The target is a bacterial DUF5666 domain-containing protein: MQKRFGVFMGVVKSLTGSGWVMGTVSEKRADQTVTVSSSTEFENRKGETIVQSDILIGHRVRVKGLWDREANTVTEVSQVKDFNLPVVSATPTATPTP

The binder is an antibody Fv, starting from: VH: QVQLVQSGAEVKKPGSSVKVSCKASGGSSTYFIISWVRQAPGQGLEWMGWILLVLGFKNYAQKFQGRVIITADESSNTAYMELNSLKSEDTAVYYCAKIPYYGPSSSSSGKTSLNDIWGQGTMVTVSS VL: DIVLTQTPLSLPVSLGDQASISCRSSQSVLPSSGYNYIHWYLQKPGQSPKLLIYKTSNRASGVPDRFSGSGSGTDFTLKISRVEAEDLGVYFCSQINFNFQTTFGAGTKLELK

Co-folded model of the target and the binder:
């Protein structure tokens, strides 16, 4: 089986207009080209509906769709969950005010 | 408020390399992109590439692909731009600039990606 | 990739004149989610560029109201209603796409006659 439906996690490395390229920070795995459609449902970590344009470079995402191992693509995407940027350890940053 | 402080001016010979640093200070976060832009004497601004500090993701302008290496040290909030195989036409002021990076909860429909804060510039002179 | 063409490249003025600078894009600039807007920067001699106008028409903090920006599609304009000495320098239009790739116009030098 060259293709299978599944759930795929990755970090957005670039945007393509119809989706994005996602992979890992380590670059040890081949990047996957994700193509979304008008039927793709987008949600944030809390399950609230969002839009494709909320997905930005650096975001960690979960993609439900059809993986093609030979092409390194994920298509027929039904759902995307956006986990945003990783949480950075709290920095004591009251923004200085004049 | 973030400030960008760059390393000092450099004089280089043709064929060598230069590495310019850009330290971000005064801010709380590595959630922004450092963009590198150069300006030859009397010339316009030329984009070279960017890096997302927190993740080390980077993108290079096609003209500089293969000669430029952009890196970051997230522990020191510092980005670096290295340009190899220098030629006299690489003589320029090299700037870093910040592109704000807004999180998903920001209602970012009104947010704008732009170079809002610039470093002071680093003069690199390439001469024999 | 988008190309931004500025005209004129040099704009000699007298203090008090109105000035108008054009920025034309090679492709229609369709704003989307904070990207693909035209911005304007002023670079005074010996200084880094400084943001002047963002999102076509919004003045950055501290920018006098004699500066205004307008435009849509492929044609964008920066106007100065009455040029002052502090306005002299090089003006750049700029655009950043959703992959954070930056394009600049070639610049327009505003200088005294």
């Amino acid at each position: 089986m060259q293709k299978r439906f599944g759930v795929f996690m990755g970090v957005v490395k670039s945007l393509t207009g119809s989706g994005w390229v996602m992979g890992t920070v380590s670059e040890k795995r081949a990047d996957q080209t994700v193509t979304v459609s008008s039927s793709t449902e987008f949600e944030n970590r809390k399950g609230e509906t969002i839009v494709q344009s909320d997905i930005l470079i650096g975001h960690r995402v979960r993609v439900k769709g059809l993986w093609d191992r030979e092409a390194n693509t994920v298509t027929e995407v039904s759902q995307v969950k956006d986990f945003n940027l990783p949480v950075v350890s709290a920095t004591p940053t009251a923004t200085p005010t004049p | 408020q973030v400030q960008l402080v760059q390393s000092g001016a450099e004089v280089k010979k043709p064929g060598s390399s230069v590495k310019v640093s850009c330290k971000a200070s005064g801010g709380s976060s590595t959630y922004f992109i450092i963009s590198w832009v150069r300006q030859a004497p009397g010339q316009g601004l030329e984009w070279m590439g960017w890096i997302l500090l927190v993740l080390g993701f980077k993108n290079y302008a096609q003209k500089f692909q293969g000669r430029v290496i952009i890196t970051a040290d997230e522990s020191s909030n510092t980005a670096y731009m290295e340009l190899n195989s220098l030629k006299s036409e690489d003589t320029a002021v090299y700037y870093c600039a910040k592109i704000p990076y807004y999180g998903p909860s920001s209602s970012s429909s009104g947010k704008t990606s732009l170079n809002d804060i610039w470093g002071q510039g680093t003069m690199v002179t390439v001469s024999s | 990739d988008i190309v931004l063409t500025q005209t004129p490249l040099s704009l000699p003025v007298s203090l008090g004149d109105q000035a108008s600078i054009s920025c034309r894009s090679s492709q229609s600039v369709l704003p989307s989610s904070g990207y693909n807007y035209i911005h304007w920067y002023l670079q005074k001699p010996g200084q880094s560029p400084k943001l002047l106008i963002y999102k076509t028409s919004n003045r950055a903090s501290g920018v006098p109201d004699r500066f205004s920006g307008s435009g849509s599609g492929t044609d964008f304009t920066l106007k100065i209603s009455r040029v002052e000495a502090e306005d002299l320098g090089v003006y750049f239009c700029s655009q950043i796409n959703f992959n954070f790739q930056t394009t600049f116009g070639a610049g327009t030098k505003l200088e005294l006659k």

The target's site centres on the Leu56–Ile57 loop, neighbouring strand residues such as Val11 and Leu15, and a loop bearing Leu85. Numbering is sequential along each chain, not by an antibody scheme. Nothing here is assayed: all structures and effects on binding are model predictions.

Problem 1. Can heavy-chain Phe57→Arg/Tyr101→Arg be regarded as beneficial for engaging the target?

Solution. No, it is predicted to be very detrimental. In the starting design, heavy-chain Phe57 lies against target Val11, Lys13 and Val25, while Tyr101 meets target Leu56 and Leu85 and hydrogen-bonds to the Ile57 backbone. The variant has no reliable pose. Two positive charges may suit this largely nonpolar surface poorly.

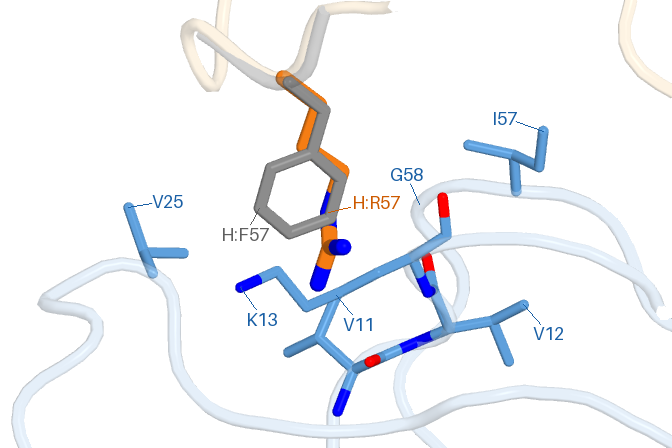
Heavy-chain Phe57→Arg is overlaid on the earlier pose near target Val11, Lys13 and Val25, with the old side chain gray, the new orange and the target blue. The close-ups each come from a single predicted structure, whose polar contacts are dashed; the text goes by what most predictions agree on, which may be fewer bonds.

Problem 2. If built, would heavy-chain Leu55→Gln/Ser105→Thr beat the current lead at binding?

Solution. Probably not; it is expected to fall short. Heavy-chain Leu55 rests on target Gly58, whereas Ser105 has no stable contact. The variant cannot be placed confidently. Losing leucine's nonpolar packing is a plausible cause, but neither mutation is isolated.

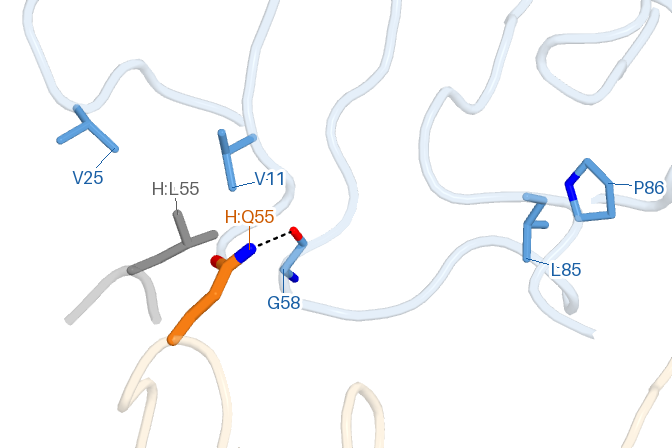
Heavy-chain Leu55→Gln is shown with target Val11, Gly58 and Leu85.

Problem 3. Does heavy-chain Tyr31→Trp/light-chain Phe98→Val enhance binding?

Solution. No, predicted binding is essentially unaltered. Heavy-chain Tyr31 contacts target Leu85 and Val88 and hydrogen-bonds to the Pro86 and Val88 backbones. In a shifted pose, tryptophan only grazes target Gly58, and heavy-chain Tyr101 leaves target Leu85. Light-chain valine, like phenylalanine, meets target Leu15. The Leu85 loop contacts therefore seem dispensable here.

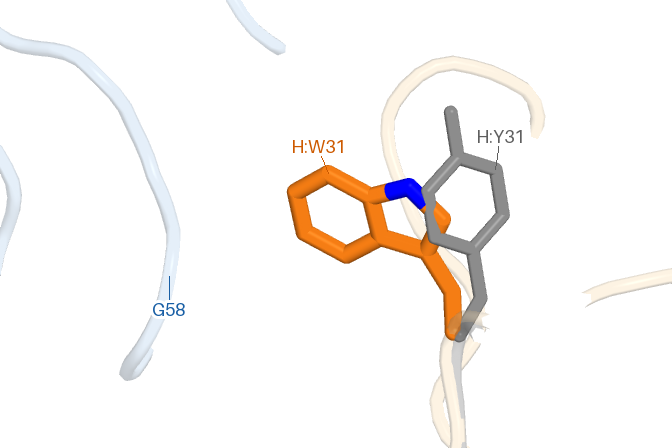
Heavy-chain Tyr31→Trp appears beside target Gly58, with the old binder overlaid on the new pose.

Problem 4. Consider heavy-chain Tyr101→Arg/light-chain Phe100→Tyr. Does it raise, lower or preserve binding?

Solution. It roughly preserves modelled binding. Arginine loses target Leu85 but keeps the Leu56 contact and Ile57 backbone bond, and the light-chain ring still covers target Ile57. As the pose shifts, heavy-chain Tyr31 trades its backbone bonds and target Leu85 contact for a hydrogen bond to target Asn84. This tolerance points suspicion at heavy-chain Phe57→Arg in trial 1.

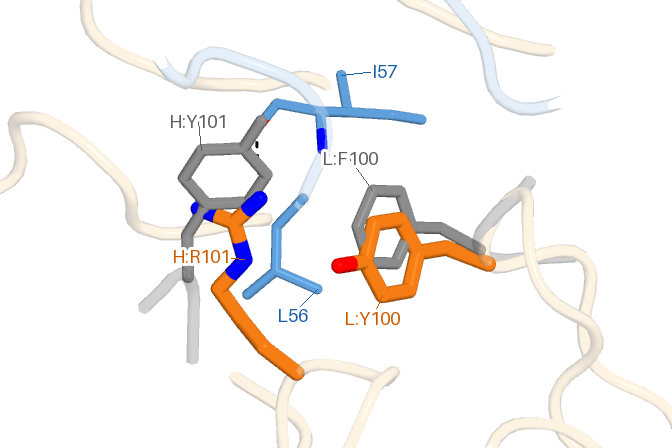
Heavy-chain Tyr101→Arg/light-chain Phe100→Tyr appears beside target Leu56 and Ile57, with the old binder overlaid on the new pose.

Problem 5. Can heavy-chain Gly103→Ser/light-chain Phe98→Arg be regarded as beneficial?

Solution. Yes, it is predicted to be beneficial and becomes the current lead. Glycine has no lasting contact, while serine brushes target Asp54, Leu56, His59 and Leu85. Arginine retains packing against target Leu15, presumably through its hydrocarbon stem. The pose shifts, and heavy-chain Tyr31 loses its backbone bonds and target Leu85 contact. Either mutation could account for the gain.

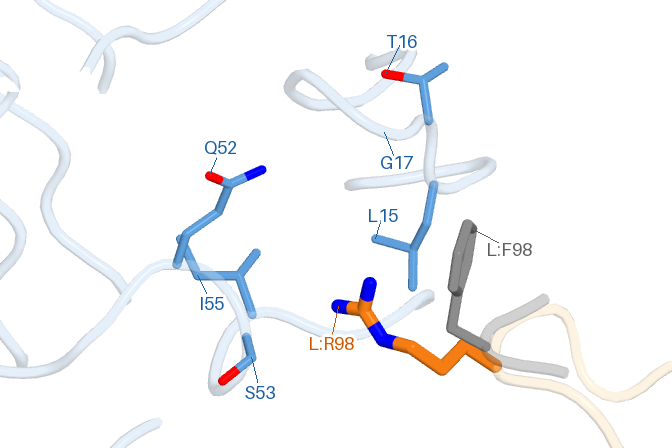
Light-chain Phe98→Arg is shown with target Leu15, Ser53 and Ile55.

Problem 6. If built, would heavy-chain Trp50→Gln/Tyr101→Val beat the current lead?

Solution. Probably not; it is expected to fall far short. Both original rings press against target Ile57, and the tyrosine now hydrogen-bonds to the target's Ile57 and Gly58 backbones. No dependable pose emerges for the variant. The smaller replacements likely cover less surface, and valine's side chain cannot hydrogen-bond.

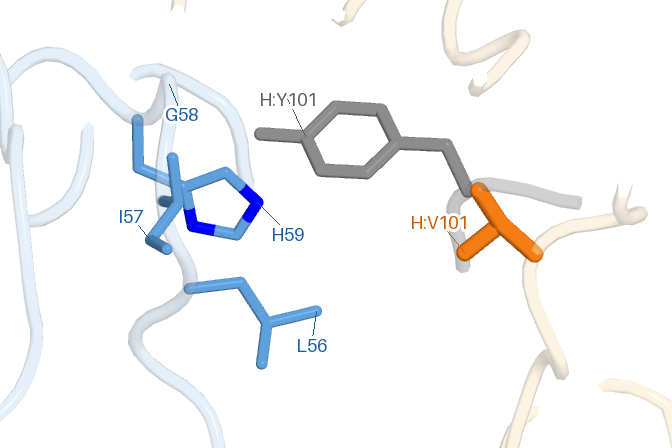
Heavy-chain Tyr101→Val is overlaid on the earlier pose near target Leu56, Ile57 and Gly58.

Problem 7. Does heavy-chain Thr112→Ile enhance binding?

Solution. Yes, it enhances predicted binding and is carried forward. Neither side chain at this CDR-H3 position steadily touches the target. The pose shifts, but the contacts do not explain the gain.

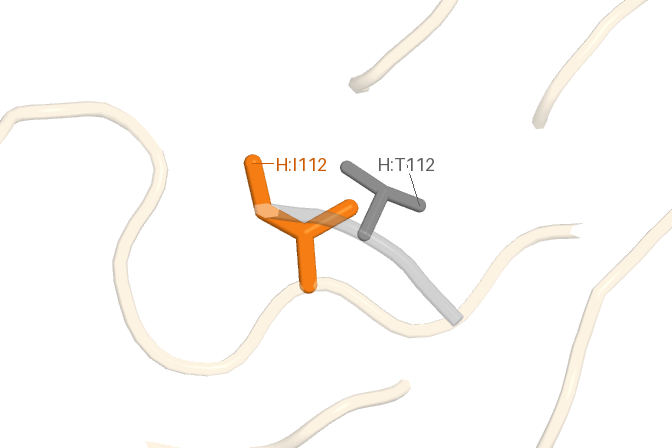
Heavy-chain Thr112→Ile is shown with no target residue near enough to draw.

Problem 8. Consider light-chain Asn99→Lys/Phe100→Val. Does it raise, lower or preserve binding?

Solution. It sharply lowers computed binding. Light-chain Asn99 hydrogen-bonds to the target's Leu15 backbone and nestles against Leu15 and Ile57. In a different pose, lysine merely skims target Ile57, though valine keeps phenylalanine's contact with it. Losing a short, well-placed amide may matter, as may losing the ring.

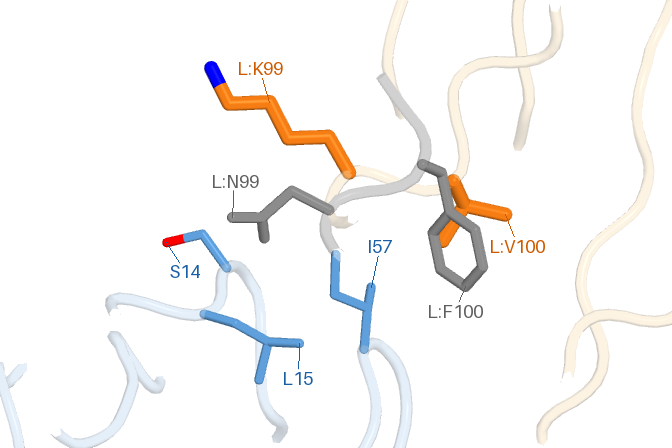
Light-chain Asn99→Lys/Phe100→Val is shown with target Ser14, Leu15 and Ile57.

Problem 9. Can heavy-chain Phe57→Gln/light-chain Arg98→Phe be regarded as beneficial?

Solution. No, it is predicted to be strongly detrimental. In the current lead, heavy-chain Phe57 covers target Val11 and Lys13. Light-chain Arg98 contacts target Leu15 and Ser53 and hydrogen-bonds to the Ser53 and Ile55 backbones. The variant's placement is uncertain. Since the starting design docks with light-chain Phe98, the lost heavy-chain ring is suspect, though both mutations may contribute.

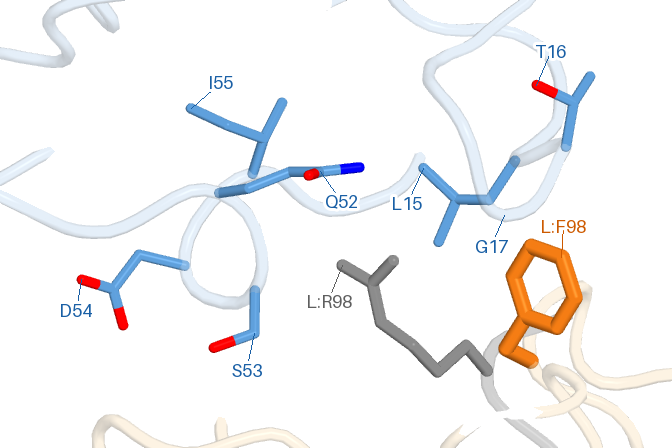
Light-chain Arg98→Phe is shown with target Leu15, Ser53 and Ile55.

Problem 10. If built, would heavy-chain Ser28→Thr/Val54→Ile beat the current lead?

Solution. Most likely, yes: predicted binding improves, and both mutations are kept. Neither original residue has a persistent contact. With the pose shifted, threonine lightly touches target Ala94, and isoleucine target Val88. Each adds one carbon, but such faint contacts explain little.

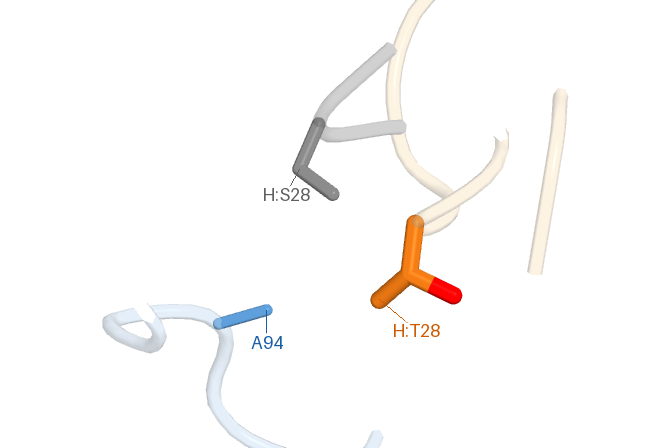
Heavy-chain Ser28→Thr appears beside target Ala94, with the old binder overlaid on the new pose.

Problem 11. Does heavy-chain Leu55→Tyr enhance binding?

Solution. No, it reduces modelled binding. Tyrosine keeps leucine's contact with target Gly58 and adds Val11, but the pose shifts. Heavy-chain Tyr31 and Tyr101 both leave target Leu85, and the former loses its bond to the target's Pro86 backbone. The ring may be too bulky or polar for this spot.

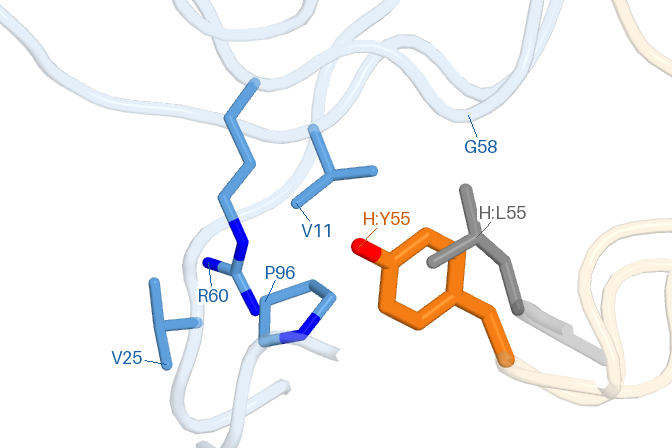
Heavy-chain Leu55→Tyr is shown with target Val11, Val25 and Gly58.

Problem 12. Consider heavy-chain Tyr101→Lys. Does it raise, lower or preserve binding?

Solution. It lowers predicted binding. Lysine still lies against target Leu56 and Leu85, but hydrogen-bonds to His59 instead of the Ile57 backbone. Light-chain Ser33 gains a bond to target Ser53, while heavy-chain Tyr31 loses one to target Pro86. The bond to target Ile57, which arginine retains in trial 4, may be the important difference.

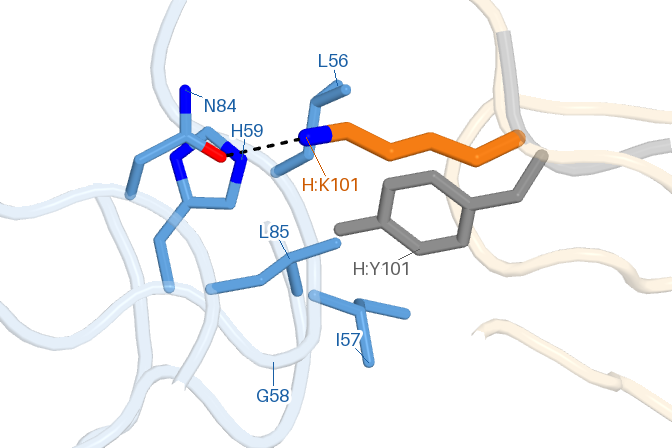
Heavy-chain Tyr101→Lys is shown with target Leu56, Ile57, His59 and Leu85.

Problem 13. Can heavy-chain Pro104→Ser/light-chain Phe100→Leu be regarded as beneficial?

Solution. No, it is computed to be highly detrimental. Proline sits against target Asp54 and Leu56, whereas serine holds no contact. Leucine scarcely reaches target Ile57, which phenylalanine covers, and the binder docks differently. Added loop flexibility and lost packing could both contribute.

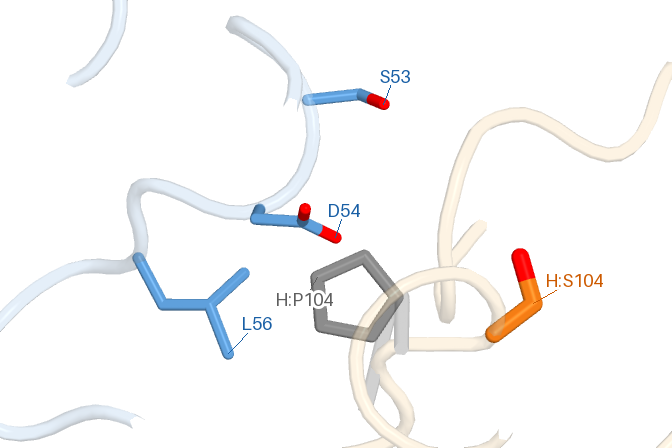
Heavy-chain Pro104→Ser is shown with target Ser53, Asp54 and Leu56.

Problem 14. If built, would heavy-chain Thr30→Val/Tyr101→Glu beat the current lead?

Solution. Probably not; it is expected to fall short. Valine keeps threonine's contact with target Val88 in a shifted pose. Glutamate loses tyrosine's packing and its bond to the target's Ile57 backbone, perhaps because a carboxylate suits leucine neighbours poorly and cannot donate a hydrogen bond. Its effect is not isolated, however.

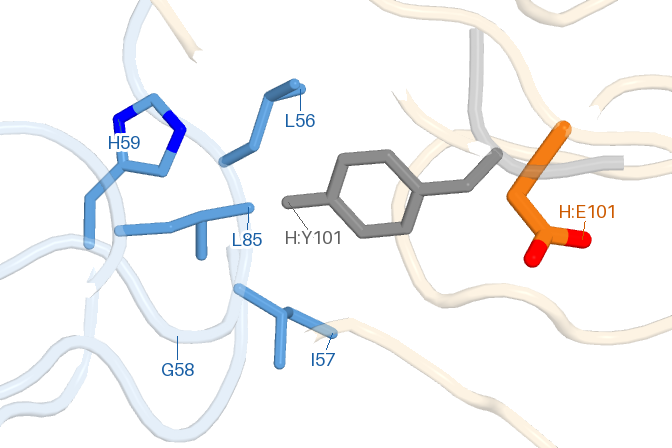
Heavy-chain Tyr101→Glu is shown with target Leu56, Ile57 and Leu85.

Problem 15. Does heavy-chain Thr28→Val enhance binding?

Solution. No, predicted binding is about the same, so threonine stays. The faint touch on target Ala94 disappears and the pose shifts. Heavy-chain Tyr31 and Tyr101 leave target Leu85, and the former moves its backbone bond from target Pro86 to Gly58. Similar losses occur in trial 11, so they alone may not explain that decline.

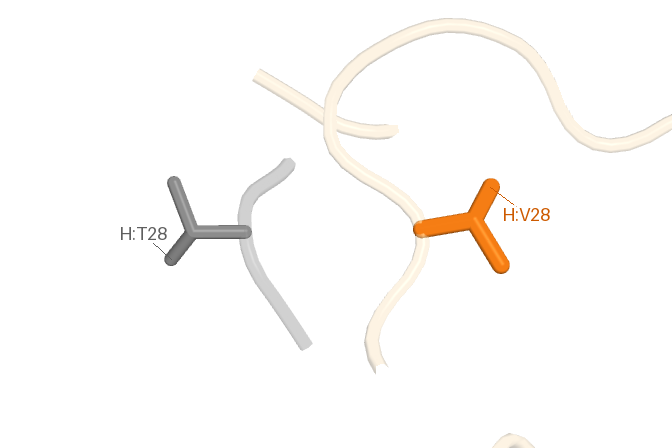
Heavy-chain Thr28→Val is shown with the old binder overlaid on the new pose and no target residue near enough to draw.

The best design comes from trial 10: VH: QVQLVQSGAEVKKPGSSVKVSCKASGGTSTYFIISWVRQAPGQGLEWMGWILLILGFKNYAQKFQGRVIITADESSNTAYMELNSLKSEDTAVYYCAKIPYYSPSSSSSGKISLNDIWGQGTMVTVSS VL: DIVLTQTPLSLPVSLGDQASISCRSSQSVLPSSGYNYIHWYLQKPGQSPKLLIYKTSNRASGVPDRFSGSGSGTDFTLKISRVEAEDLGVYFCSQINRNFQTTFGAGTKLELK

It carries heavy-chain Ser28→Thr/Val54→Ile/Gly103→Ser/Thr112→Ile and light-chain Phe98→Arg. It is predicted to bind far better than the start, with moderate confidence in the modelled interface.

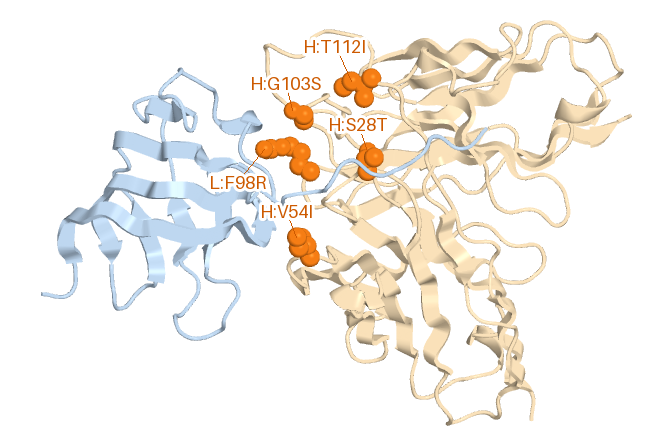
The final complex shows the target in pale blue and the binder in pale orange, with mutated side chains as orange spheres.

The predictions favor surrounding target Leu56 and Ile57 with aromatic side chains: heavy-chain Trp50 and Tyr101 and light-chain Phe100. Beside them, they favor nonpolar packing from heavy-chain Phe57, Leu55 and Pro104. They also favor polar groups that reach the target's backbone: heavy-chain Tyr101 to target Ile57, light-chain Asn99 to target Leu15, and light-chain Arg98 to target Ser53 and Ile55. Several of these preferences are inferred from paired mutations.

Predicted gains come with light-chain Arg98 and modest enlargements at or beyond the interface edge, while contacts with the target's Leu85 loop appear negotiable. The predictions argue against lysine or glutamate at heavy-chain 101, polar or bulky replacements for heavy-chain Leu55, and swapping the central rings or light-chain Asn99 for side chains that cannot keep their contacts.